# Designing a minibinder for an NTF2 domain-containing protein

The target is an NTF2 domain-containing protein from Linum, possibly a single domain of it.

Target sequence: MEEQVETLGKSFVDHYYHLFDADRSSLSSLYQPTSMLTFEGQKFVGAADITAKLRGLPFDQCKHAVSTIDSQAAAATGGIVVFVSGSLHLLGEEHPLRFSQVMFHLLPTIHGTFFVQNDIFRLNYG

Starting binder sequence: NSKEESKKKKKKIKKIKKKGLKELEKFLEENPNVSEEEFLKKAESIVKKIKEEASKILEDSDDEDLYDFYYEMMFNLFLGIQLLLFELFKRKRQ

Here is the predicted structure of the unmutated complex.
């Protein structure tokens, strides 16, 4: 149980950032109409608005380098909470890696897979 | 007694869940190039069947421990389904 939750969290994060860095528009498939993103304090609801925000970021070419992944079963919701920290590398930037922190709350779909119900993204500078 | 009946019901639910997950695993083995859409349709069908079969075992029971066990089994099923989907994604990335 606990080991599978950790494995799922790592696999989900790998998949999420693969899409984010390589095919960002396809991230819409990981969200639902009830999903909410808070990006640096600004809120977006629904897959279309969330994906539009993420596509509009000045991250034309970026690479997420994940440092830490923590995962917990959220028994009350049947979901999983995943906390991610790492760095974001932007093309043309030589400065030290920007540190990012992300919290995902994943819930089951009708297929028995998981989607992102809540997504909180922060850039940390220090 | 009621403890023995609860244990029997838990065992049935666990068997239904295992059978369903094995069915999905076999489907992926037999269809290594299956589309994501086809995989999700199969997964949904299996989840629905498990819920229907488990519903008959649960009935109108007020056994809170039995329902907790059912939800735990469903959560374990969903973990398994999601991990299988990631295996499919890995095949397509290579």
């Amino acid at each position: 149980m606990e080991e599978q939750v950790e494995t799922l969290g790592k696999s989900f994060v790998d998949h999420y950032y693969h899409l984010f860095d390589a095919d960002r528009s396809s991230l819409s498939s990981l969200y639902q109409p009830t999903s909410m993103l808070t990006f640096e304090g600004q809120k977006f609801v629904g897959a279309a608005d969330i994906t539009a925000k993420l596509r509009g970021l000045p991250f034309d070419q970026c690479k997420h380098a994940v440092s830490t992944i923590d995962s917990q079963a959220a028994a009350a919701t049947g979901g999983i909470v995943v906390f991610v920290s790492g760095s974001l590398h932007l093309l043309g930037e030589e400065h030290p890696l920007r540190f990012s922190q992300v919290m995902f709350h994943l819930l089951p779909t009708i297929h028995g897979t998981f989607f992102v119900q809540n997504d909180i993204f922060r850039l940390n500078y220090g | 007694n009621s403890k023995e009946e609860s244990k029997k019901k838990k065992k049935k639910i666990k068997k239904i869940k295992k059978k369903g997950l094995k069915e999905l695993e076999k489907f992926l083995e037999e269809n290594p190039n299956v589309s994501e859409e086809e995989f999700l349709k199969k997964a949904e069908s299996i989840v629905k069947k498990i819920k229907e079969e488990a519903s008959k075992i649960l009935e109108d029971s007020d056994d809170e421990d039995l329902y907790d066990f059912y939800y735990e089994m469903m959560f374990n099923l969903f973990l398994g389904i999601q991990l299988l989907l990631f295996e499919l994604f890995k095949r397509k990335r290579q």

The structures and binding effects here, however plausible, are computed and not measured.

## The face of the binder's third helix

What do F78L and F89L do to the starting binder, our first reference?

Prediction: The modelled interaction gets much weaker. In the reference, binder F78 rests on target P108, G112 and F114, and binder F89 on target H15. With smaller leucines replacing both rings, no reliable pose emerges, and either substitution could be responsible.

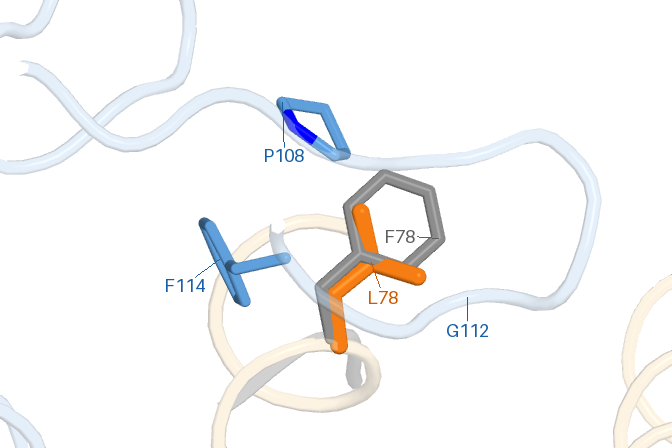
F78L beside target P108, G112 and F114, with the old side chain gray, the new one orange and target residues blue. Only one of the repeated predictions is pictured each time, with dashes for its possible hydrogen bonds; the discussion ignores those that don't recur across predictions.

How does the binder respond to E52D with F86L?

Prediction: Binding is predicted to be weaker. Binder position 52, in helix 2, makes no lasting target contact with either side chain. Binder L86 still meets target S11, F12 and H15, but may cover them less fully than phenylalanine.

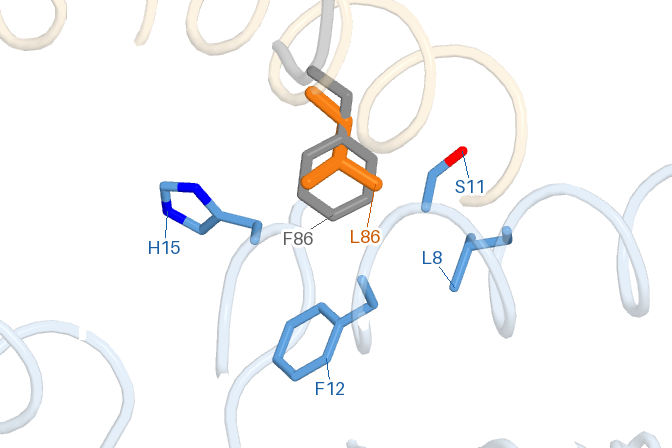
F86L with target L8, S11, F12 and H15.

What about two methionines, F78M and L79M?

Prediction: Predicted binding is far weaker. Binder L79 sits against target Q4, V5, L8 and F114, a mostly hydrophobic patch, next to binder F78. Flexible methionines may define this surface poorly, though the variant's placement is too uncertain to tell.

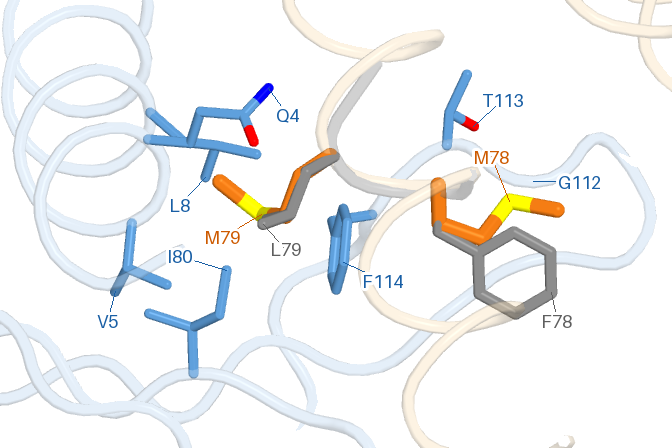
F78M and L79M overlaid on the reference pose, near target V5, L8 and F114.

## Around the target's 110–111 loop and nearby strands

What follows from E44Q and V47A in the binder's second helix?

Prediction: The modelled interaction weakens sharply. Binder E44 lies against target I110 and H111, while binder V47 only grazes that loop. Removing a charge and trimming a side chain leaves no dependable pose, which such modest contacts do not readily explain.

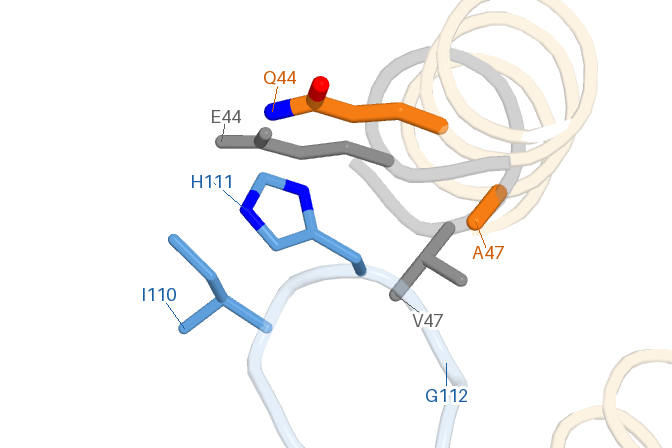
E44Q and V47A beside target I110, H111 and G112.

How do N76S and F78N fare in helix 3?

Prediction: Predicted binding is stronger, and this variant becomes the reference. Binder S76 touches target M1, as the asparagine did. Binder N78 keeps target G112 and F114 but lets go of P108. A ring is apparently not required at 78, although the contacts neither explain the gain nor show which substitution supplies it.

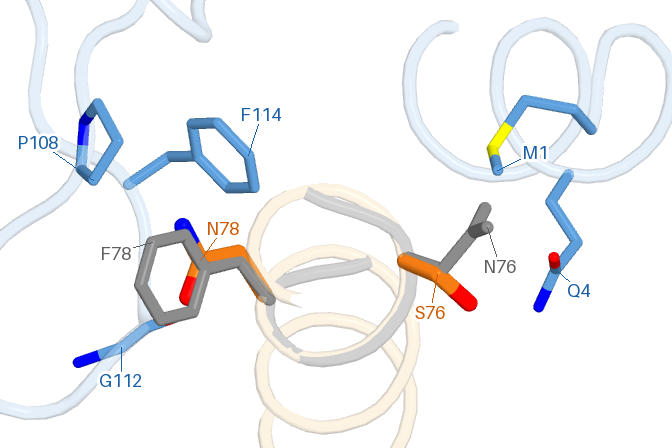
N76S and F78N with target M1, Q4, P108, G112 and F114.

With S76 and N78 carried forward, what do L79G and Q82R do?

Prediction: The modelled interaction gets much weaker, with no trustworthy pose. Glycine removes the binder side chain that covers target V5, L8 and F114, and tends to loosen helices. Binder Q82 lies against target L8, T113 and F114 and hydrogen-bonds to the F114 backbone, a fit that the longer, charged arginine may not reproduce.

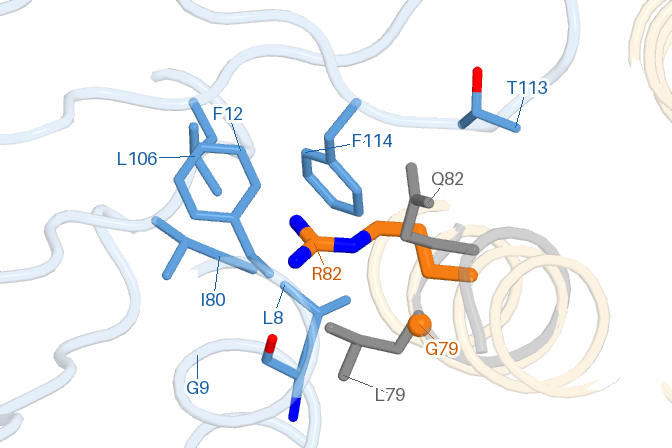
L79G and Q82R superimposed on the reference pose, near target L8, T113 and F114.

What happens with two histidines, L40H and F75H?

Prediction: Predicted binding falls steeply. Binder H40 keeps its contact with target H111 and adds a backbone hydrogen bond, and binder E44 also bonds to H111. Binder H75 keeps target M1 and G78, bonding to the G78 backbone, but loses the phenylalanine's contacts with target V5, A73 and I80. The new bonds probably cannot repay the lost hydrophobic packing.

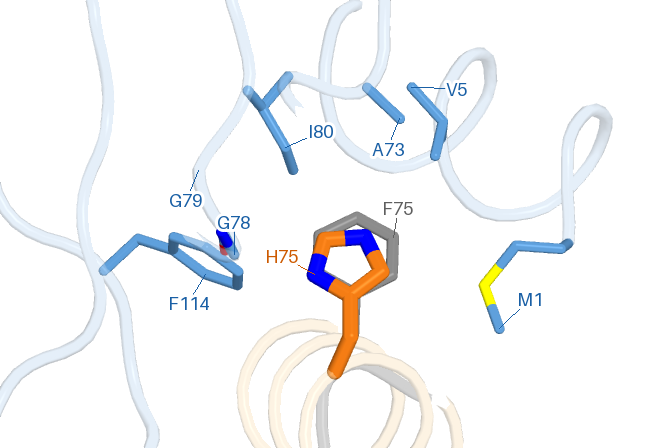
F75H among target M1, V5, A73, G78 and I80.

## Helix 2 and the C-terminal half of helix 3

What is the effect of E44K with F86Y?

Prediction: Modelled binding is much weaker, and the binder's position becomes uncertain. Lysine reverses the charge beside target I110 and H111. Tyrosine adds a hydroxyl where binder F86 meets target S11, F12 and H15, possibly crowding the site.

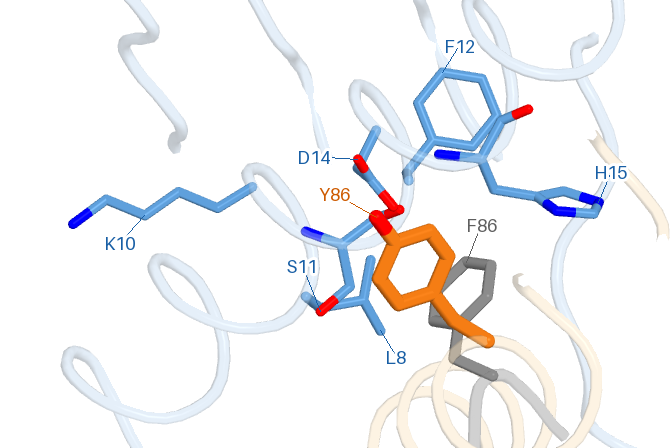
F86Y laid over the reference pose, near target S11, F12 and H15.

What if F86Y is paired with Q82L instead?

Prediction: Again the modelled interaction gets far weaker, without a credible pose. Leucine cannot form the side-chain hydrogen bond from binder position 82 to the backbone of target F114. Tyrosine at 86 is also suspect, being shared with the previous variant, but neither tests it alone.

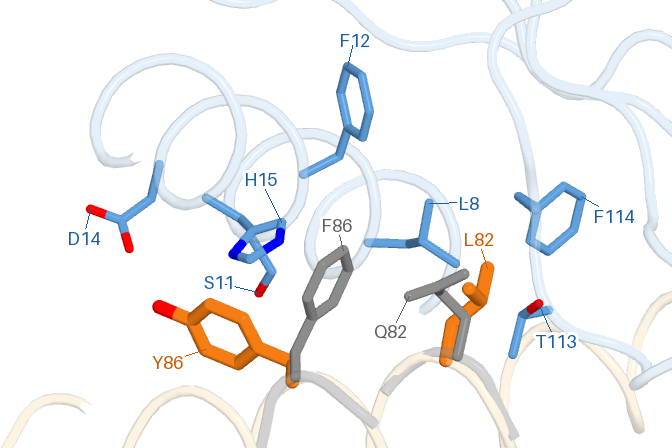
Q82L and F86Y on the reference pose, near target L8, F12, H15 and F114.

How do two acidic substitutions, V47E and R93D, play out?

Prediction: Predicted binding drops greatly, and no arrangement is convincing. Binder R93 forms a salt bridge with target D14 and leans on target H18, so aspartate may bring repulsion instead. Binder E47 also puts a charge where valine skims target I110, H111 and G112.

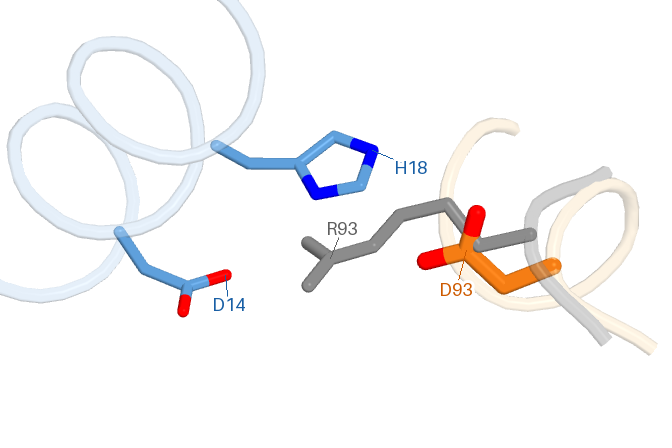
R93D overlaid on the reference pose, facing target D14 and H18.

## Beside the target's 112–114 strand

What do N78H and I81A do to the binder?

Prediction: The modelled interaction is much weaker. Binder H78 keeps target G112 and F114, reaches P108 and hydrogen-bonds to the G112 backbone. However, binder A81 only brushes target G112 and T113, where isoleucine sat against G112, and binder L79 loses target V5. Looser hydrophobic packing may outweigh the added bond.

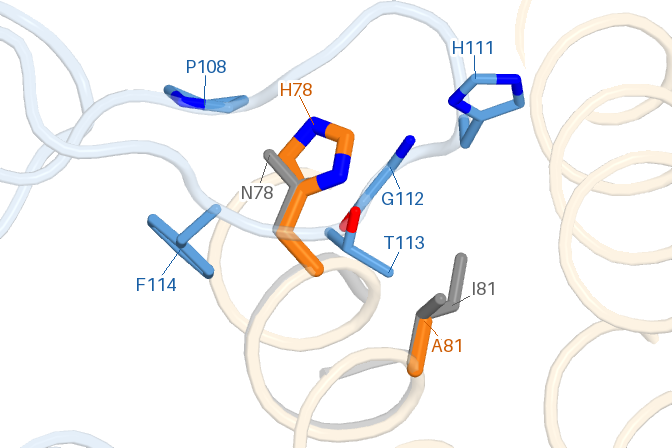
N78H and I81A with target P108, G112, T113 and F114.

What comes of V47Y together with L85A?

Prediction: Predicted binding is far weaker, with the pose left unresolved. Tyrosine may be too bulky where binder V47 just reaches target I110, H111 and G112. Alanine, meanwhile, shortens the side chain that binder L85 lays on target T113.

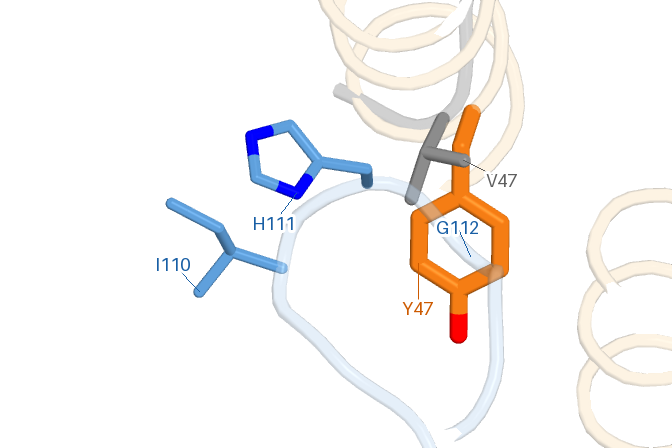
V47Y superimposed on the reference pose, beside target I110, H111 and G112.

How does the binder take N78E and L79M?

Prediction: The modelled interaction weakens greatly and yields no reliable placement. Glutamate brings a charge to where binder N78 meets target G112 and F114, which offer no countercharge. Methionine at 79 replaces the branched side chain over target V5, L8 and F114, and has now appeared in two such variants, always with a second substitution.

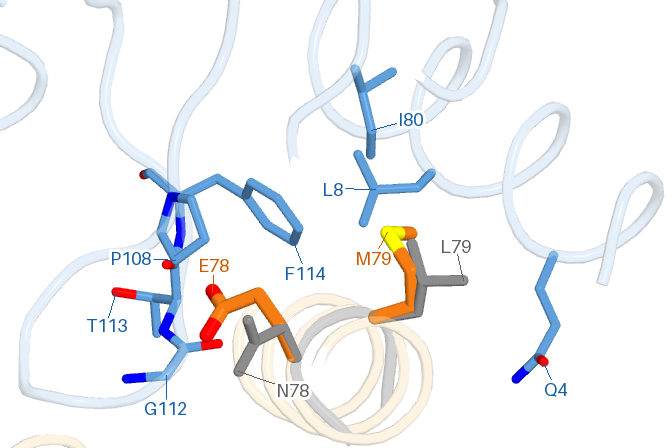
L79M and N78E on the reference pose, near target L8, G112 and F114.

## Along the target's N-terminal helix

What happens with F86N and F89R?

Prediction: Predicted binding is much weaker. Binder F86 and F89 both lie against target H15, with F86 also covering target S11 and F12. Swapping them for a polar and a charged side chain probably removes useful packing, though no firm pose is available to confirm it.

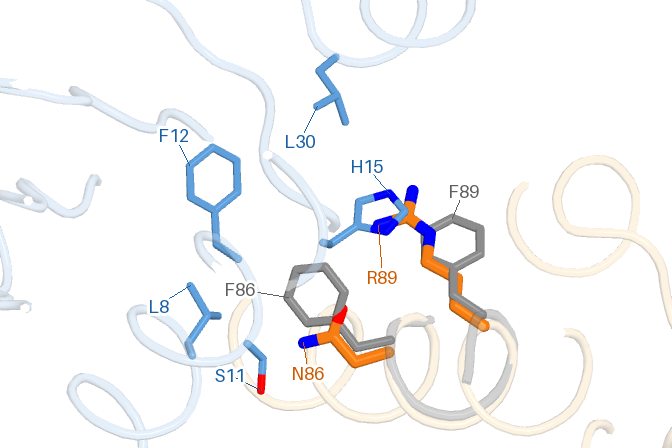
F86N and F89R laid over the reference pose, near target S11, F12 and H15.

And with L83N and F86M?

Prediction: The modelled interaction gets weaker. Binder L83 rests on target T7 and L8, whereas asparagine holds no stable contact. Binder M86 keeps target S11 and H15 but loses F12. Both losses suggest a poorer hydrophobic fit along this helix.

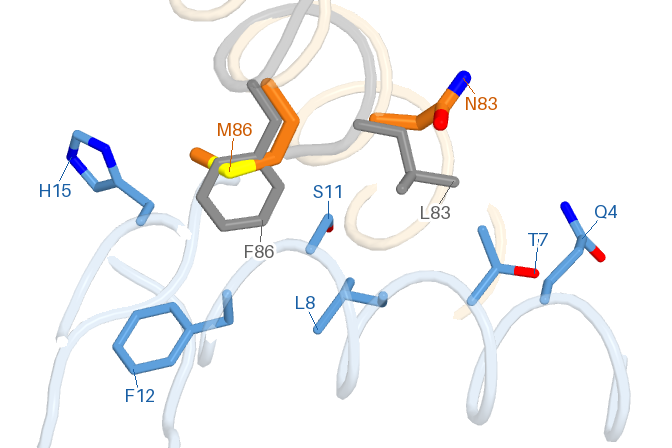
L83N and F86M with target T7, L8, S11, F12 and H15.

What do the aromatic substitutions F75W and R93Y bring?

Prediction: Modelled binding is far weaker, and the pose is in doubt. Tryptophan may be too large for the space binder F75 occupies among target M1, V5, A73, G78 and I80. Tyrosine at binder position 93 cannot form the salt bridge with target D14.

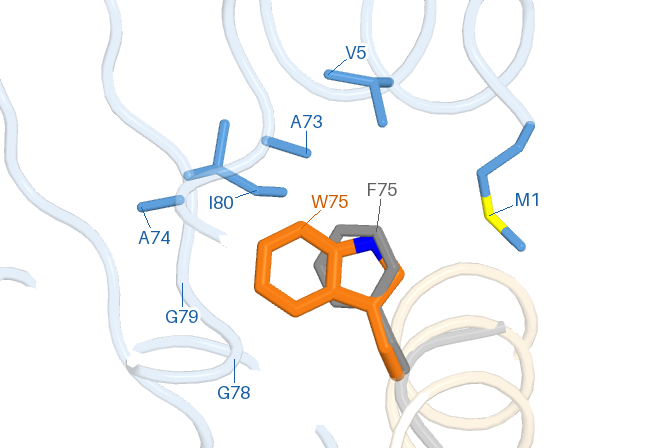
F75W overlaid on the reference pose, among target M1, V5, A73, G78 and I80.

How does L40E combine with F86N?

Prediction: Predicted binding weakens markedly, again without a dependable pose. Glutamate replaces the hydrophobic contact of binder L40 with target H111. Asparagine at binder position 86 offers little nonpolar surface to target F12 and H15, a plausible problem in both variants that carry it.

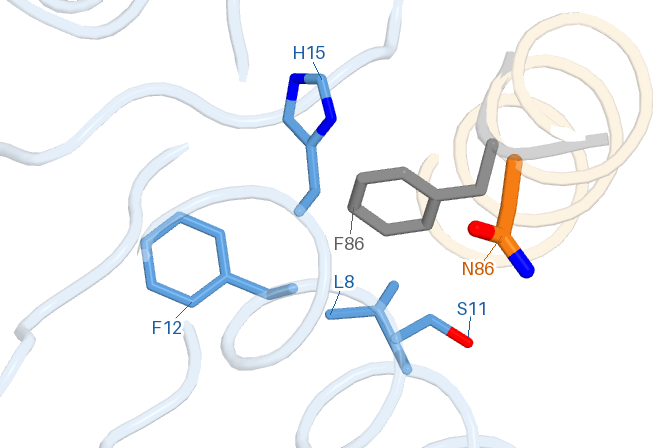
F86N on the reference pose, near target L8, S11, F12 and H15.

## The patch around target V5 and I80

What is the result of F75Y and L79K?

Prediction: The modelled interaction gets much weaker, and the binder finds no clear placement. Tyrosine adds a hydroxyl to the largely nonpolar site around target V5, A73 and I80. Lysine brings a charge to where binder L79 meets target V5, L8 and F114. Either group could be costly to bury.

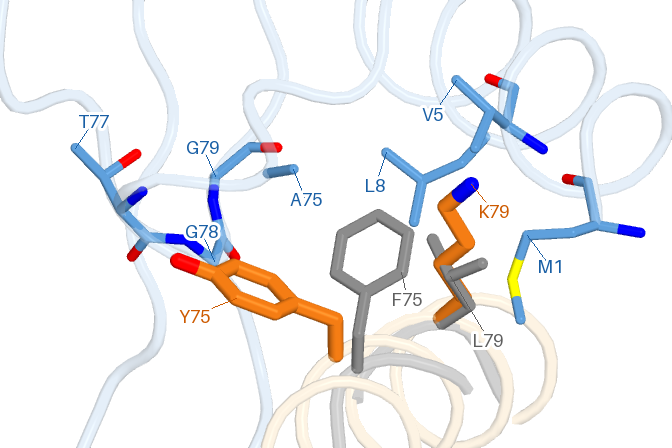
F75Y and L79K superimposed on the reference pose, near target M1, V5, L8 and G78.

What is the result of F75L and L79I?

Prediction: Predicted binding is stronger, making this variant the reference. Binder L75 keeps target M1 and I80, gives up V5, A73 and G78, and gains F114. Binder I79 keeps target V5, L8 and F114 and adds Q4 and I80. Elsewhere, binder E72 picks up target M1 and binder S76 hydrogen-bonds to target Q4, while binder R93 loses its salt bridge with target D14. The two branched side chains may share the patch more snugly, but neither can be credited alone.

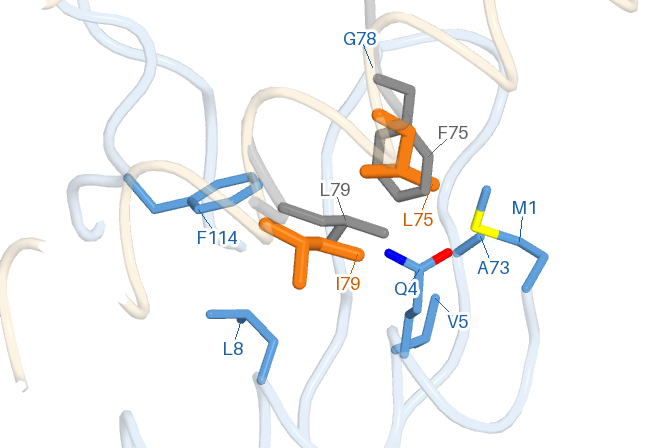
F75L and L79I with target M1, Q4, V5, L8 and F114.

## What the target asks of a binder

The best design carries F75L, N76S, F78N and L79I. Its predicted binding is much stronger than that of the starting binder, and its interface is modelled with confidence.

Final binder sequence: NSKEESKKKKKKIKKIKKKGLKELEKFLEENPNVSEEEFLKKAESIVKKIKEEASKILEDSDDEDLYDFYYEMMLSLNIGIQLLLFELFKRKRQ

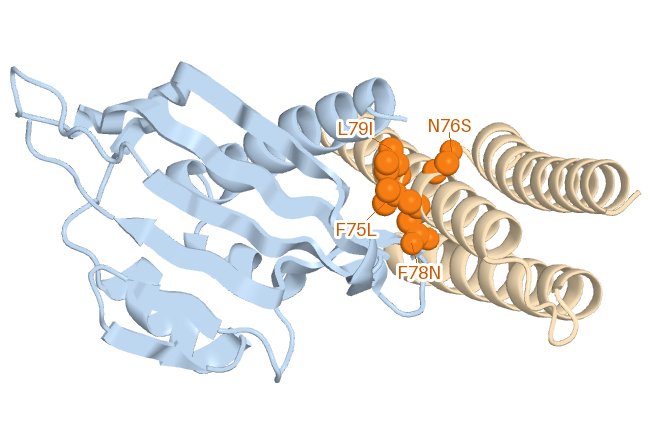
The whole final complex, with the target pale blue, the binder pale orange and side chains that differ from the start as orange spheres.

Every variant changes two positions, so preferences at single positions are inferences. The predictions favor a binder whose third helix carries most of the interface, with branched hydrophobic L75 and I79 covering the patch formed by target M1, V5, L8, I80 and F114. Small, neutral polar residues suit the neighbouring positions, with binder S76 bonding to target Q4 and binder N78 beside target P108, G112 and F114. They also favor keeping binder Q82 for its hydrogen bond to the target F114 backbone.

Further along, the favored side chains are hydrophobic: binder I81 on target G112, binder L83 on target T7 and L8, binder F86 on target S11, F12 and H15, and binder F89 on target H15. From helix 2, binder L40 and E44 meet the target loop at H111. Binder R93 stays against target H18, though its salt bridge appears dispensable.

The predictions argue against larger or more polar rings at binder position 75, against glycine, methionine or lysine at 79, and against every tested replacement for F86. They also discourage trading hydrophobic packing for extra hydrogen bonds.